The starting design is a 94-residue helical minibinder against a bacterial prophage protein. It sits on the target through its second helix, the following loop and its N-terminal region.

Target: MLAGFNNNIVYRNDTYHVQTENGGPTNPVISTVIYRKGAVVASKKLPYADIMKDESADDTVKQLMENQHKNMIKALMSGRLNV

Starting design: SRVDNLQDPEEEREYIRESIADLRRIYDELKAAGASSEEVRRRIRRAFRRVILVLKTMDLRVSGELDEVARRLERGEDIDVVFEEALRVLERLL

Predicted complex (target, then binder):
Amino acid sequence: MLAGFNNNIVYRNDTYHVQTENGGPTNPVISTVIYRKGAVVASKKLPYADIMKDESADDTVKQLMENQHKNMIKALMSGRLNV
Amino acid sequence: SRVDNLQDPEEEREYIRESIADLRRIYDELKAAGASSEEVRRRIRRAFRRVILVLKTMDLRVSGELDEVARRLERGEDIDVVFEEALRVLERLL
Repeated sequence: MLAGFNNNIVYRNDTYHVQTENGGPTNPVISTVIYRKGAVVASKKLPYADIMKDESADDTVKQLMENQHKNMIKALMSGRLNV
Repeated sequence: SRVDNLQDPEEEREYIRESIADLRRIYDELKAAGASSEEVRRRIRRAFRRVILVLKTMDLRVSGELDEVARRLERGEDIDVVFEEALRVLERLL
């Protein structure tokens, strides 16, 4: 569970922390959470058990994490998360 | 959560176009190599599941039809028929 993506994003005079983590083989879910002042303001989970047995699964999971992380930041910056 | 509207329509369409081209290439190459129906199904199922997951990171709203095609691949339906349906579903998203 140690690999992940983290960014601090300034939006409308507040700082948001965007964190994406992989639960690994025992919890095959990619989770993205956005915090403001220590409280969760948005989250997204993507289960990936279906592709765990694929030879390239590790690379695919990393790409999915990057995509989800990027898209959640885009949503925050565009005002689509209504925070 | 308001994450349902996160997609960038042009980025989404470009990925869909690339996915259609990749799936056609994989299918054609396997057929030309004489691969069994089971090998074709296994390779197409793997590629298609990846496409579904990537589209879900973009909050694509059409996952119901895509998920059903994936289930048909798992059930061992005729791969040639299901493959053409998979492409038709992706093309409708363009």

All structures and binding changes here come from a predictive model, not from measurement.

Binder Leu53 nestles among target Leu46, Ile51 and Leu64, with binder Thr57 alongside on a target helix. Binder Val3 and Leu6 cover target Met72, and salt bridges line the edges. Below, residues belong to the binder unless marked as the target's.

## Design 1

The edits p.Arg50Gln and p.Lys56Pro replace an arginine hydrogen-bonded to target Thr60 and a lysine lying against target Leu46. Predicted binding is sharply reduced, and the model cannot place the binder reliably. Proline may distort the binding helix, although losing the arginine could also matter.

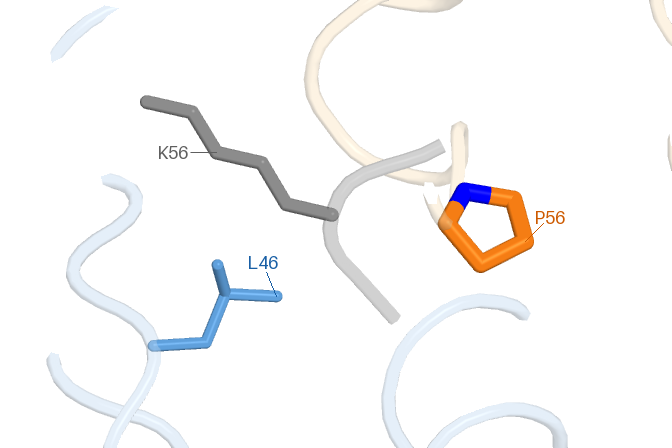
The edit p.Lys56Pro is overlaid on the earlier pose, with the old side chain gray, the new one orange and target Leu46 blue. In every panel, a dashed line is a polar contact in that particular model; some don't hold up in repeat predictions, and the text doesn't count them.

## Design 2

Here p.Arg2Tyr, p.Asn5Gln, p.Glu11Pro and p.Thr57Ala come together. Arg2 is free of the target, Asn5 grazes target Arg80, Glu11 pairs with target Lys74, and Thr57 contacts target Leu64, Asn67, Gln68 and Asn71. The modelled interface deteriorates. The binder shifts, the salt bridge disappears, and Ala57 keeps only target Leu64 and Gln68. Either loss could contribute.

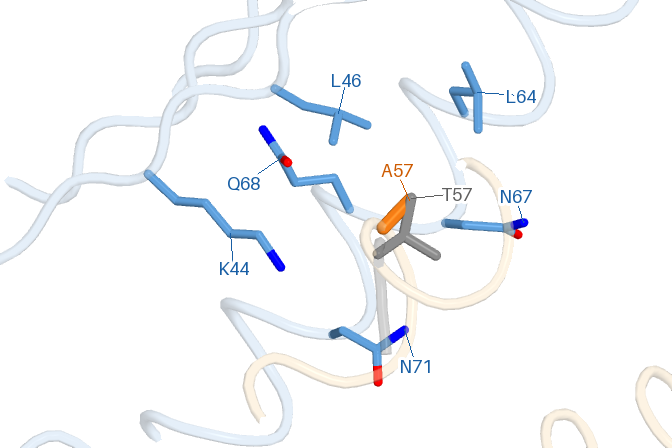
The edit p.Thr57Ala is shown with target Leu64, Asn67, Gln68 and Asn71.

## Design 3

The edits are p.Leu6Ile, p.Asp8Pro, p.Arg46Lys and p.Asp59Gln. Leu6 contacts target Met72 and Arg80, Asp8 brushes target Lys74, Arg46 rests on target Asp54, and Asp59 pairs with target Lys44. The calculation favors this set, which becomes the working design, the base for further edits. In a shifted pose, Lys46 keeps its partner, Gln59 only grazes its own, and positions 6 and 8 lose contact. These contacts do not explain the gain.

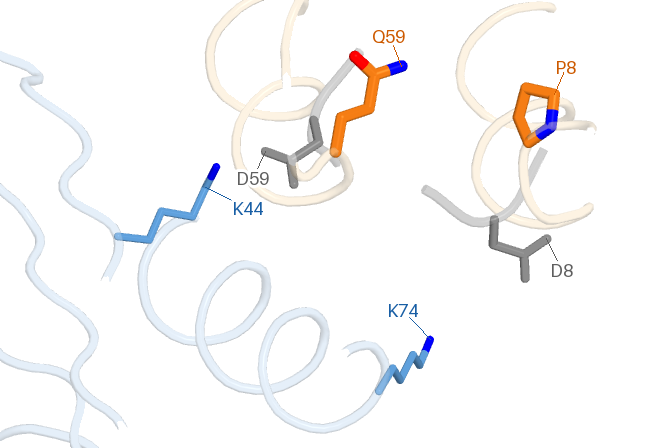
The edits p.Asp59Gln and p.Asp8Pro appear with target Lys44 and Lys74.

## Design 4

With p.Leu53Ile and p.Leu60Phe, one leucine changes on target Leu46, Ile51 and Leu64, and another outside the interface. Predicted binding is reduced. Ile53 adds target Tyr48, while Phe60 skims target Lys44, Ala75, Arg80 and Leu81. More contacts need not mean better fit: beta-branched isoleucine may suit the helix less, or phenylalanine may crowd the loop.

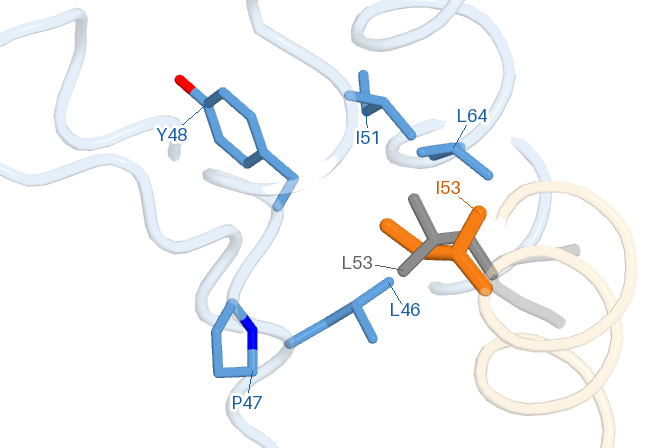
The edit p.Leu53Ile is shown among target Leu46, Tyr48, Ile51 and Leu64.

## Design 5

This design combines p.Glu11Thr, p.Arg45Ile, p.Val54Pro and p.Gln59Glu. Glu11 pairs with target Lys74, Arg45 has no partner, Val54 grazes target Leu64 and Asn67, and Gln59 brushes target Lys44. The calculation strongly disfavors it and finds no dependable placement. Proline within the binding helix is a plausible, unproven cause.

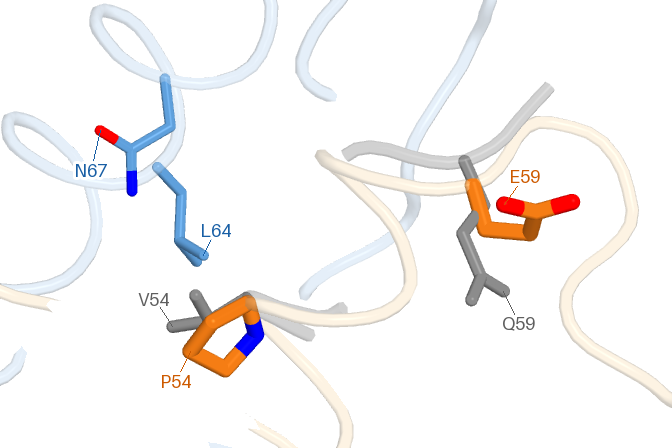
The edits p.Gln59Glu and p.Val54Pro appear with target Leu64 and Asn67.

## Design 6

The edits p.Ile6Leu and p.Lys46Ala alter an unengaged isoleucine and a lysine resting on target Asp54. Predicted binding is essentially unchanged, so neither is kept. Neither new residue holds the target, suggesting that the lysine contact is dispensable in this pose.

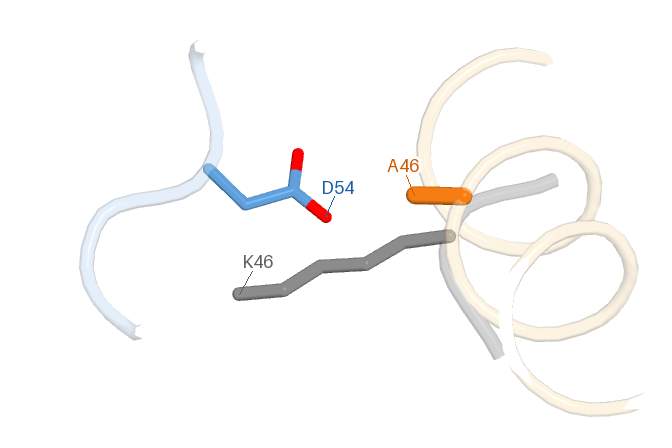
The edit p.Lys46Ala is shown with target Asp54.

## Design 7

Two loop residues without stable target contacts change through p.Gln7Val and p.Leu60Ser. The modelled interface improves, and both enter the working design. Val7 meets target Asn71, and Ser60 brushes target Lys44. As the binder resettles, Val3 gains target Leu81 and Ile6 gains target Lys44 and Asn71, although Thr57 leaves target Leu64. Closer packing of the N-terminal loop probably helps.

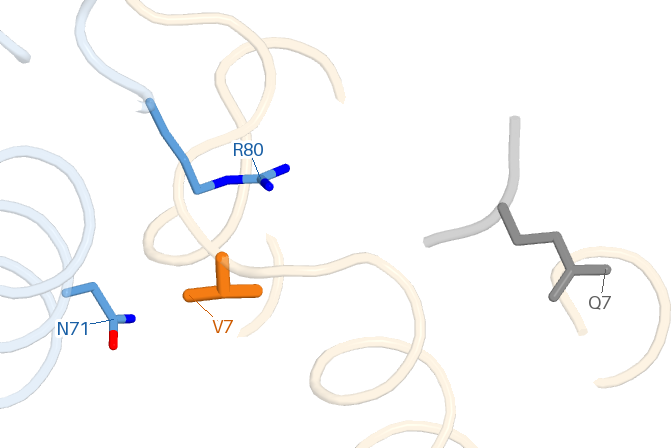
The edit p.Gln7Val appears in the new pose with target Asn71 and Arg80.

## Design 8

Next come p.Asn5Tyr and p.Ile6Leu. Asn5 makes a backbone hydrogen bond to target Arg80, and Ile6 lies against target Lys44, Asn71 and Met72. The calculation shows no preference, and the working design stands. Leu6 adds target Ala75, but positions 5 and 49 lose hydrogen bonds to target Arg80 and Asp50, respectively, perhaps cancelling the benefit.

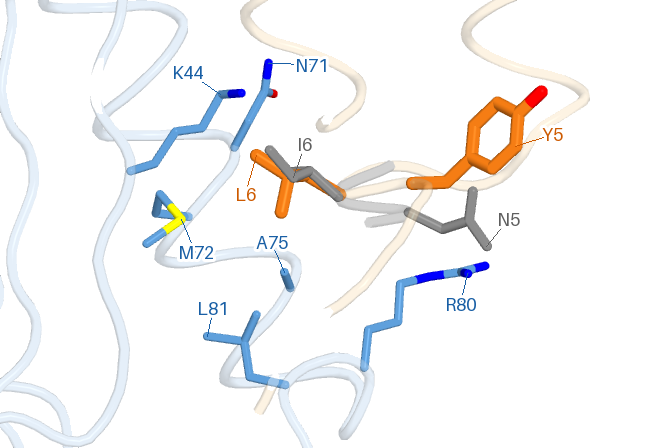
The edits p.Ile6Leu and p.Asn5Tyr appear with target Met72, Ala75 and Arg80.

## Design 9

The edits p.Ile6Val and p.Lys46His replace that same isoleucine and a lysine now hydrogen-bonded to target Ser56. By the model, this design is less likely to bind. Val6 keeps all three partners, and His46 bonds to target Asp54 and Ser56, so the contacts offer no clear explanation.

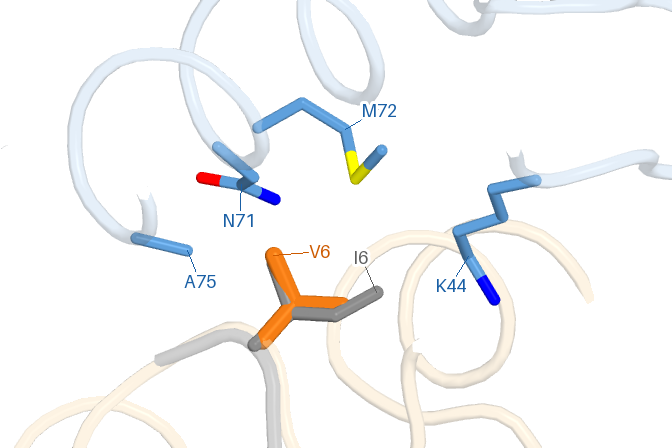
The edit p.Ile6Val is shown with target Lys44, Asn71 and Met72.

## Design 10

Here p.Pro8Arg and p.Val54Tyr alter light contacts, Pro8 with target Arg80 and Val54 with target Leu64 and Asn67. The modelled interface deteriorates. Arg8 finds no partner, Tyr54 leans on target Asn67, and the binder moves. Despite gains along the helix, Val3 loses target Leu81 and Ile6 loses target Lys44 and Asn71. That loosened loop may explain the decline.

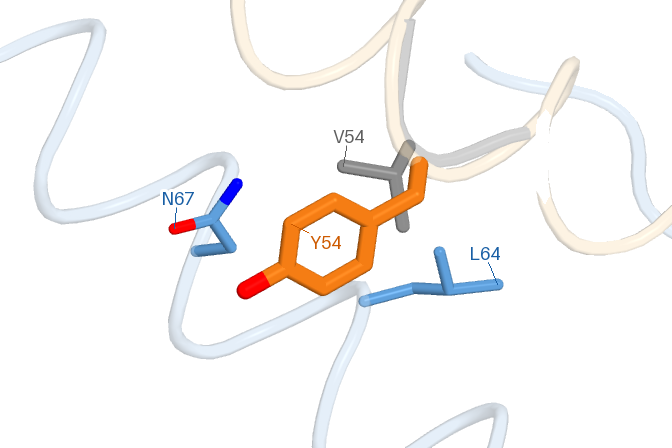
The edit p.Val54Tyr appears with target Leu64 and Asn67.

## Design 11

The edits p.Val7Ala and p.Arg50Ser shorten a valine against target Asn71 and an arginine now hydrogen-bonded to target Gln63. Predicted binding is greatly reduced. Ala7 only skims target Asn71 and Arg80, Ser50 loses contact, and Lys46 releases target Ser56. Both replacements probably lack reach, but their effects cannot be separated.

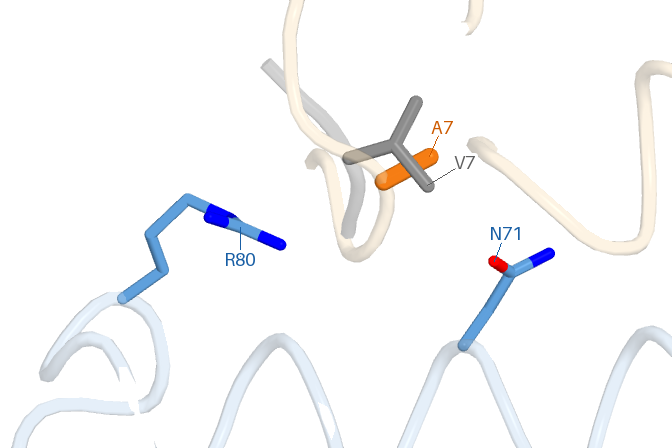
The edit p.Val7Ala is shown with target Asn71 and Arg80.

## Design 12

In the third and fourth helices, p.Arg75Lys and p.Val89Ala change residues outside the interface. Predicted binding holds steady, presumably because neither replacement reaches the target. Neither is kept.

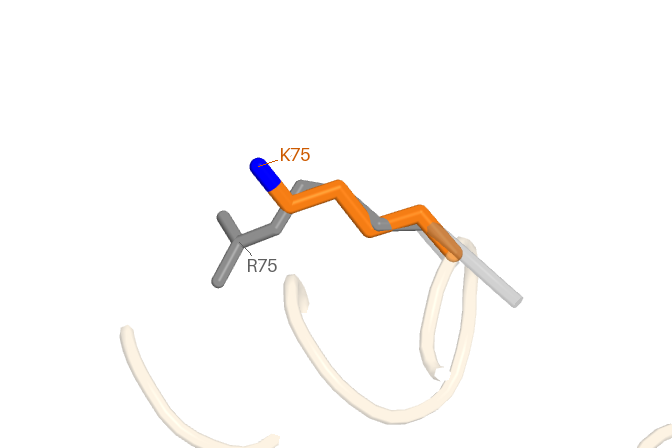
The edit p.Arg75Lys has no target residue nearby.

## Design 13

Now p.Ile6Leu joins p.Arg49Met. Ile6 contacts target Lys44, Asn71 and Met72, while Arg49 bonds to the backbone of target Asp50 and pairs with target Asp54. Predicted binding is improved, and the working design takes both edits. Leu6 adds target Ala75, Met49 lies against target Asp50, and Arg45 takes over both former interactions of Arg49. The gain plausibly comes from adding packing while preserving polar contacts.

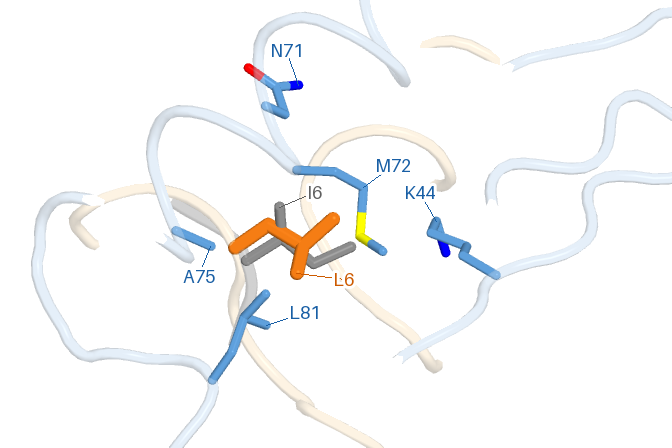
The edit p.Ile6Leu appears with target Lys44, Asn71, Met72 and Ala75.

## Design 14

The edits p.Arg2Glu and p.Val54Tyr replace a free arginine and the valine grazing target Leu64 and Asn67. The calculation is indifferent, and neither is retained. Tyr54 meets target Asn67 while Leu53 loses target Leu46, possibly an even trade. Tyrosine alone therefore may not explain design 10.

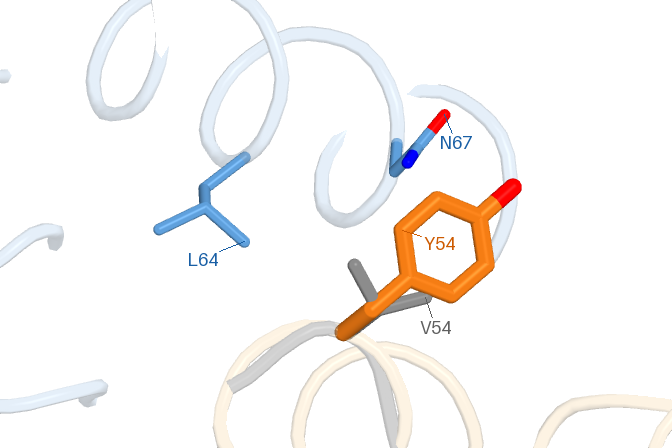
The edit p.Val54Tyr is shown beside target Leu64 and Asn67.

## Design 15

This design carries p.Pro8Asp, p.Ile16Val, p.Ile20Met and p.Val54Leu. Pro8 brushes target Arg80, Val54 brushes target Leu64 and Asn67, and neither isoleucine engages the target. Predicted binding is about the same, so the working design stays. Leu54 settles against target Gln63, Leu64 and Asn67, but extra packing here seems to offer little.

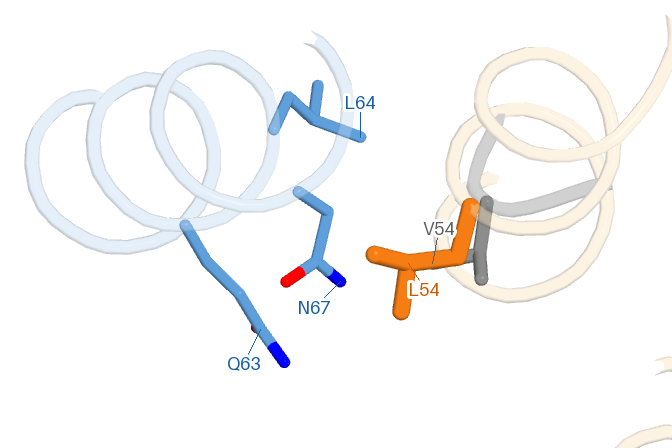
The edit p.Val54Leu appears with target Gln63, Leu64 and Asn67.

## Design 16

Two loop arginines without target partners change through p.Arg2Glu and p.Arg61Ser. The modelled interface is no better or worse, and both edits are dropped. The replacements also lack partners, suggesting that charge matters little at these sites.

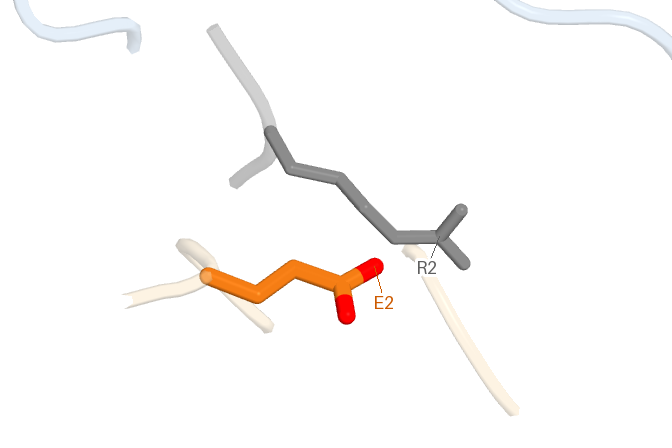
The edit p.Arg2Glu is shown with no target residue in range.

## Design 17

The edits are p.Arg43Lys, p.Met49Arg, p.Val54Leu and p.Gly76Pro. Met49 rests on target Asp50, Val54 grazes target Leu64 and Asn67, and the others lie outside the interface. The calculation disfavors the combination. Arg49 meets target Ile51 and Leu54 meets target Asn67, but Arg45 loses its bond to target Asp50 and Leu53 leaves target Leu46. This fits a preference for Met49 without isolating it.

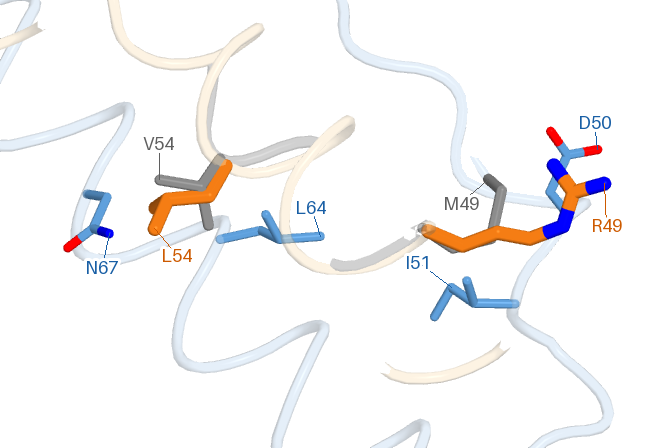
The edits p.Met49Arg and p.Val54Leu appear with target Asp50, Ile51, Leu64 and Asn67.

## Design 18

Here p.Val7Arg, p.Pro9Val, p.Met49Asp and p.Val54Lys are combined. Val7 contacts target Asn71 and Met49 target Asp50, while Pro9 skims target Arg80 and Val54 target Leu64 and Asn67. By the model, binding is far less likely, and no reliable arrangement emerges. Repulsion may contribute, with Asp49 near target Asp50 and Arg7 near target Lys74 and Arg80.

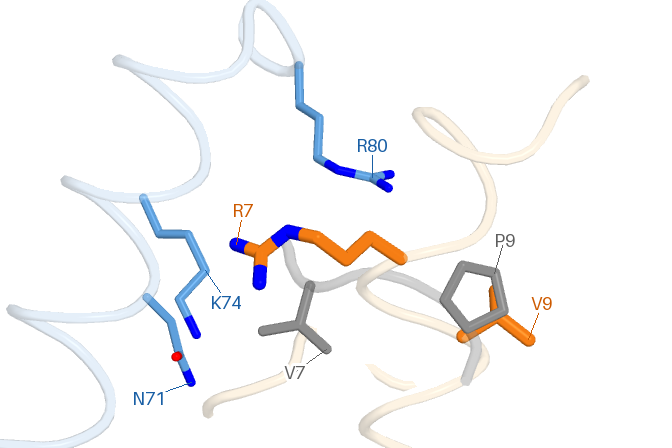
The edits p.Val7Arg and p.Pro9Val are overlaid on the earlier pose with target Asn71, Lys74 and Arg80.

## Design 19

The edits p.Arg2Glu and p.Ala32Gly affect residues with no lasting target contact. Predicted binding is essentially unchanged, and neither is kept. Met49 gains target Ile51, but both edited sites remain outside the interface, which probably explains the tolerance.

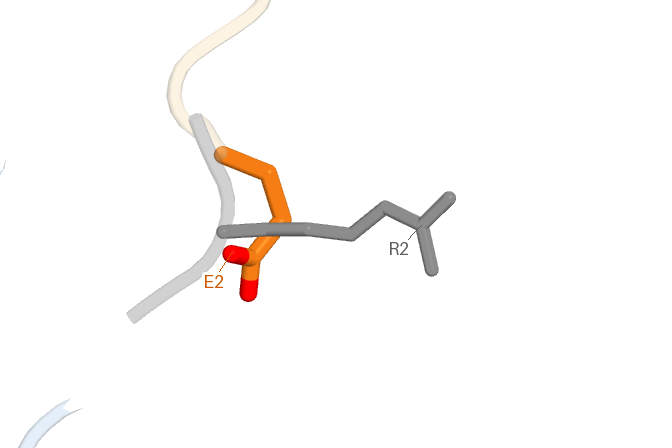
The edit p.Arg2Glu appears without neighboring target residues.

## What the predictions favor

The best overall is design 13, with predicted binding greatly improved over the start. It carries p.Gln7Val, p.Asp8Pro, p.Arg46Lys, p.Arg49Met, p.Asp59Gln and p.Leu60Ser, with position 6 back to leucine.

Final design: SRVDNLVPPEEEREYIRESIADLRRIYDELKAAGASSEEVRRRIRKAFMRVILVLKTMQSRVSGELDEVARRLERGEDIDVVFEEALRVLERLL

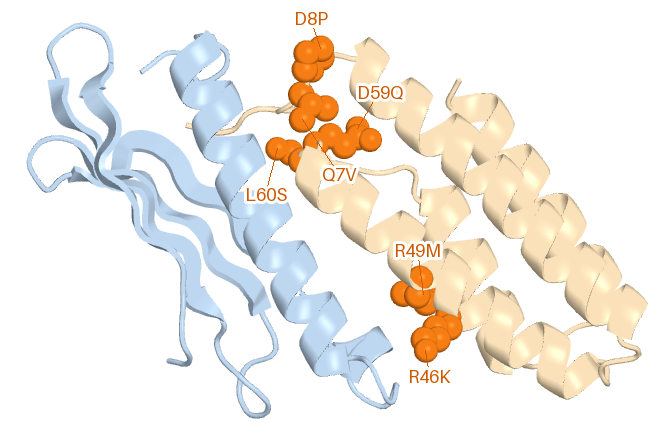
The final complex shows the target in pale blue, the binder in pale orange and side chains changed from the start as orange spheres.

The predictions favor an intact second helix with a nonpolar center: Leu53 on target Leu46, Ile51 and Leu64, and Met49 against target Asp50. Long polar side chains flank it, with Arg45 reaching target Asp50 and Asp54, and Arg50 reaching target Gln63. Thr57 supplies packing and hydrogen bonds to target Asn71, while Lys56 and Gln59 make backbone hydrogen bonds to target Lys44.

They also favor aliphatic residues at positions 3, 6 and 7, covering target Asn71, Met72, Ala75 and Leu81, and acidic Glu11 opposite target Lys74. Extra bulk at position 54 brings no evident predicted gain. Although edits always come in groups, the pattern argues against proline in the binding helix, small residues at positions 7, 50 and 57, and charges at 7 or 49 that match the nearby target surface.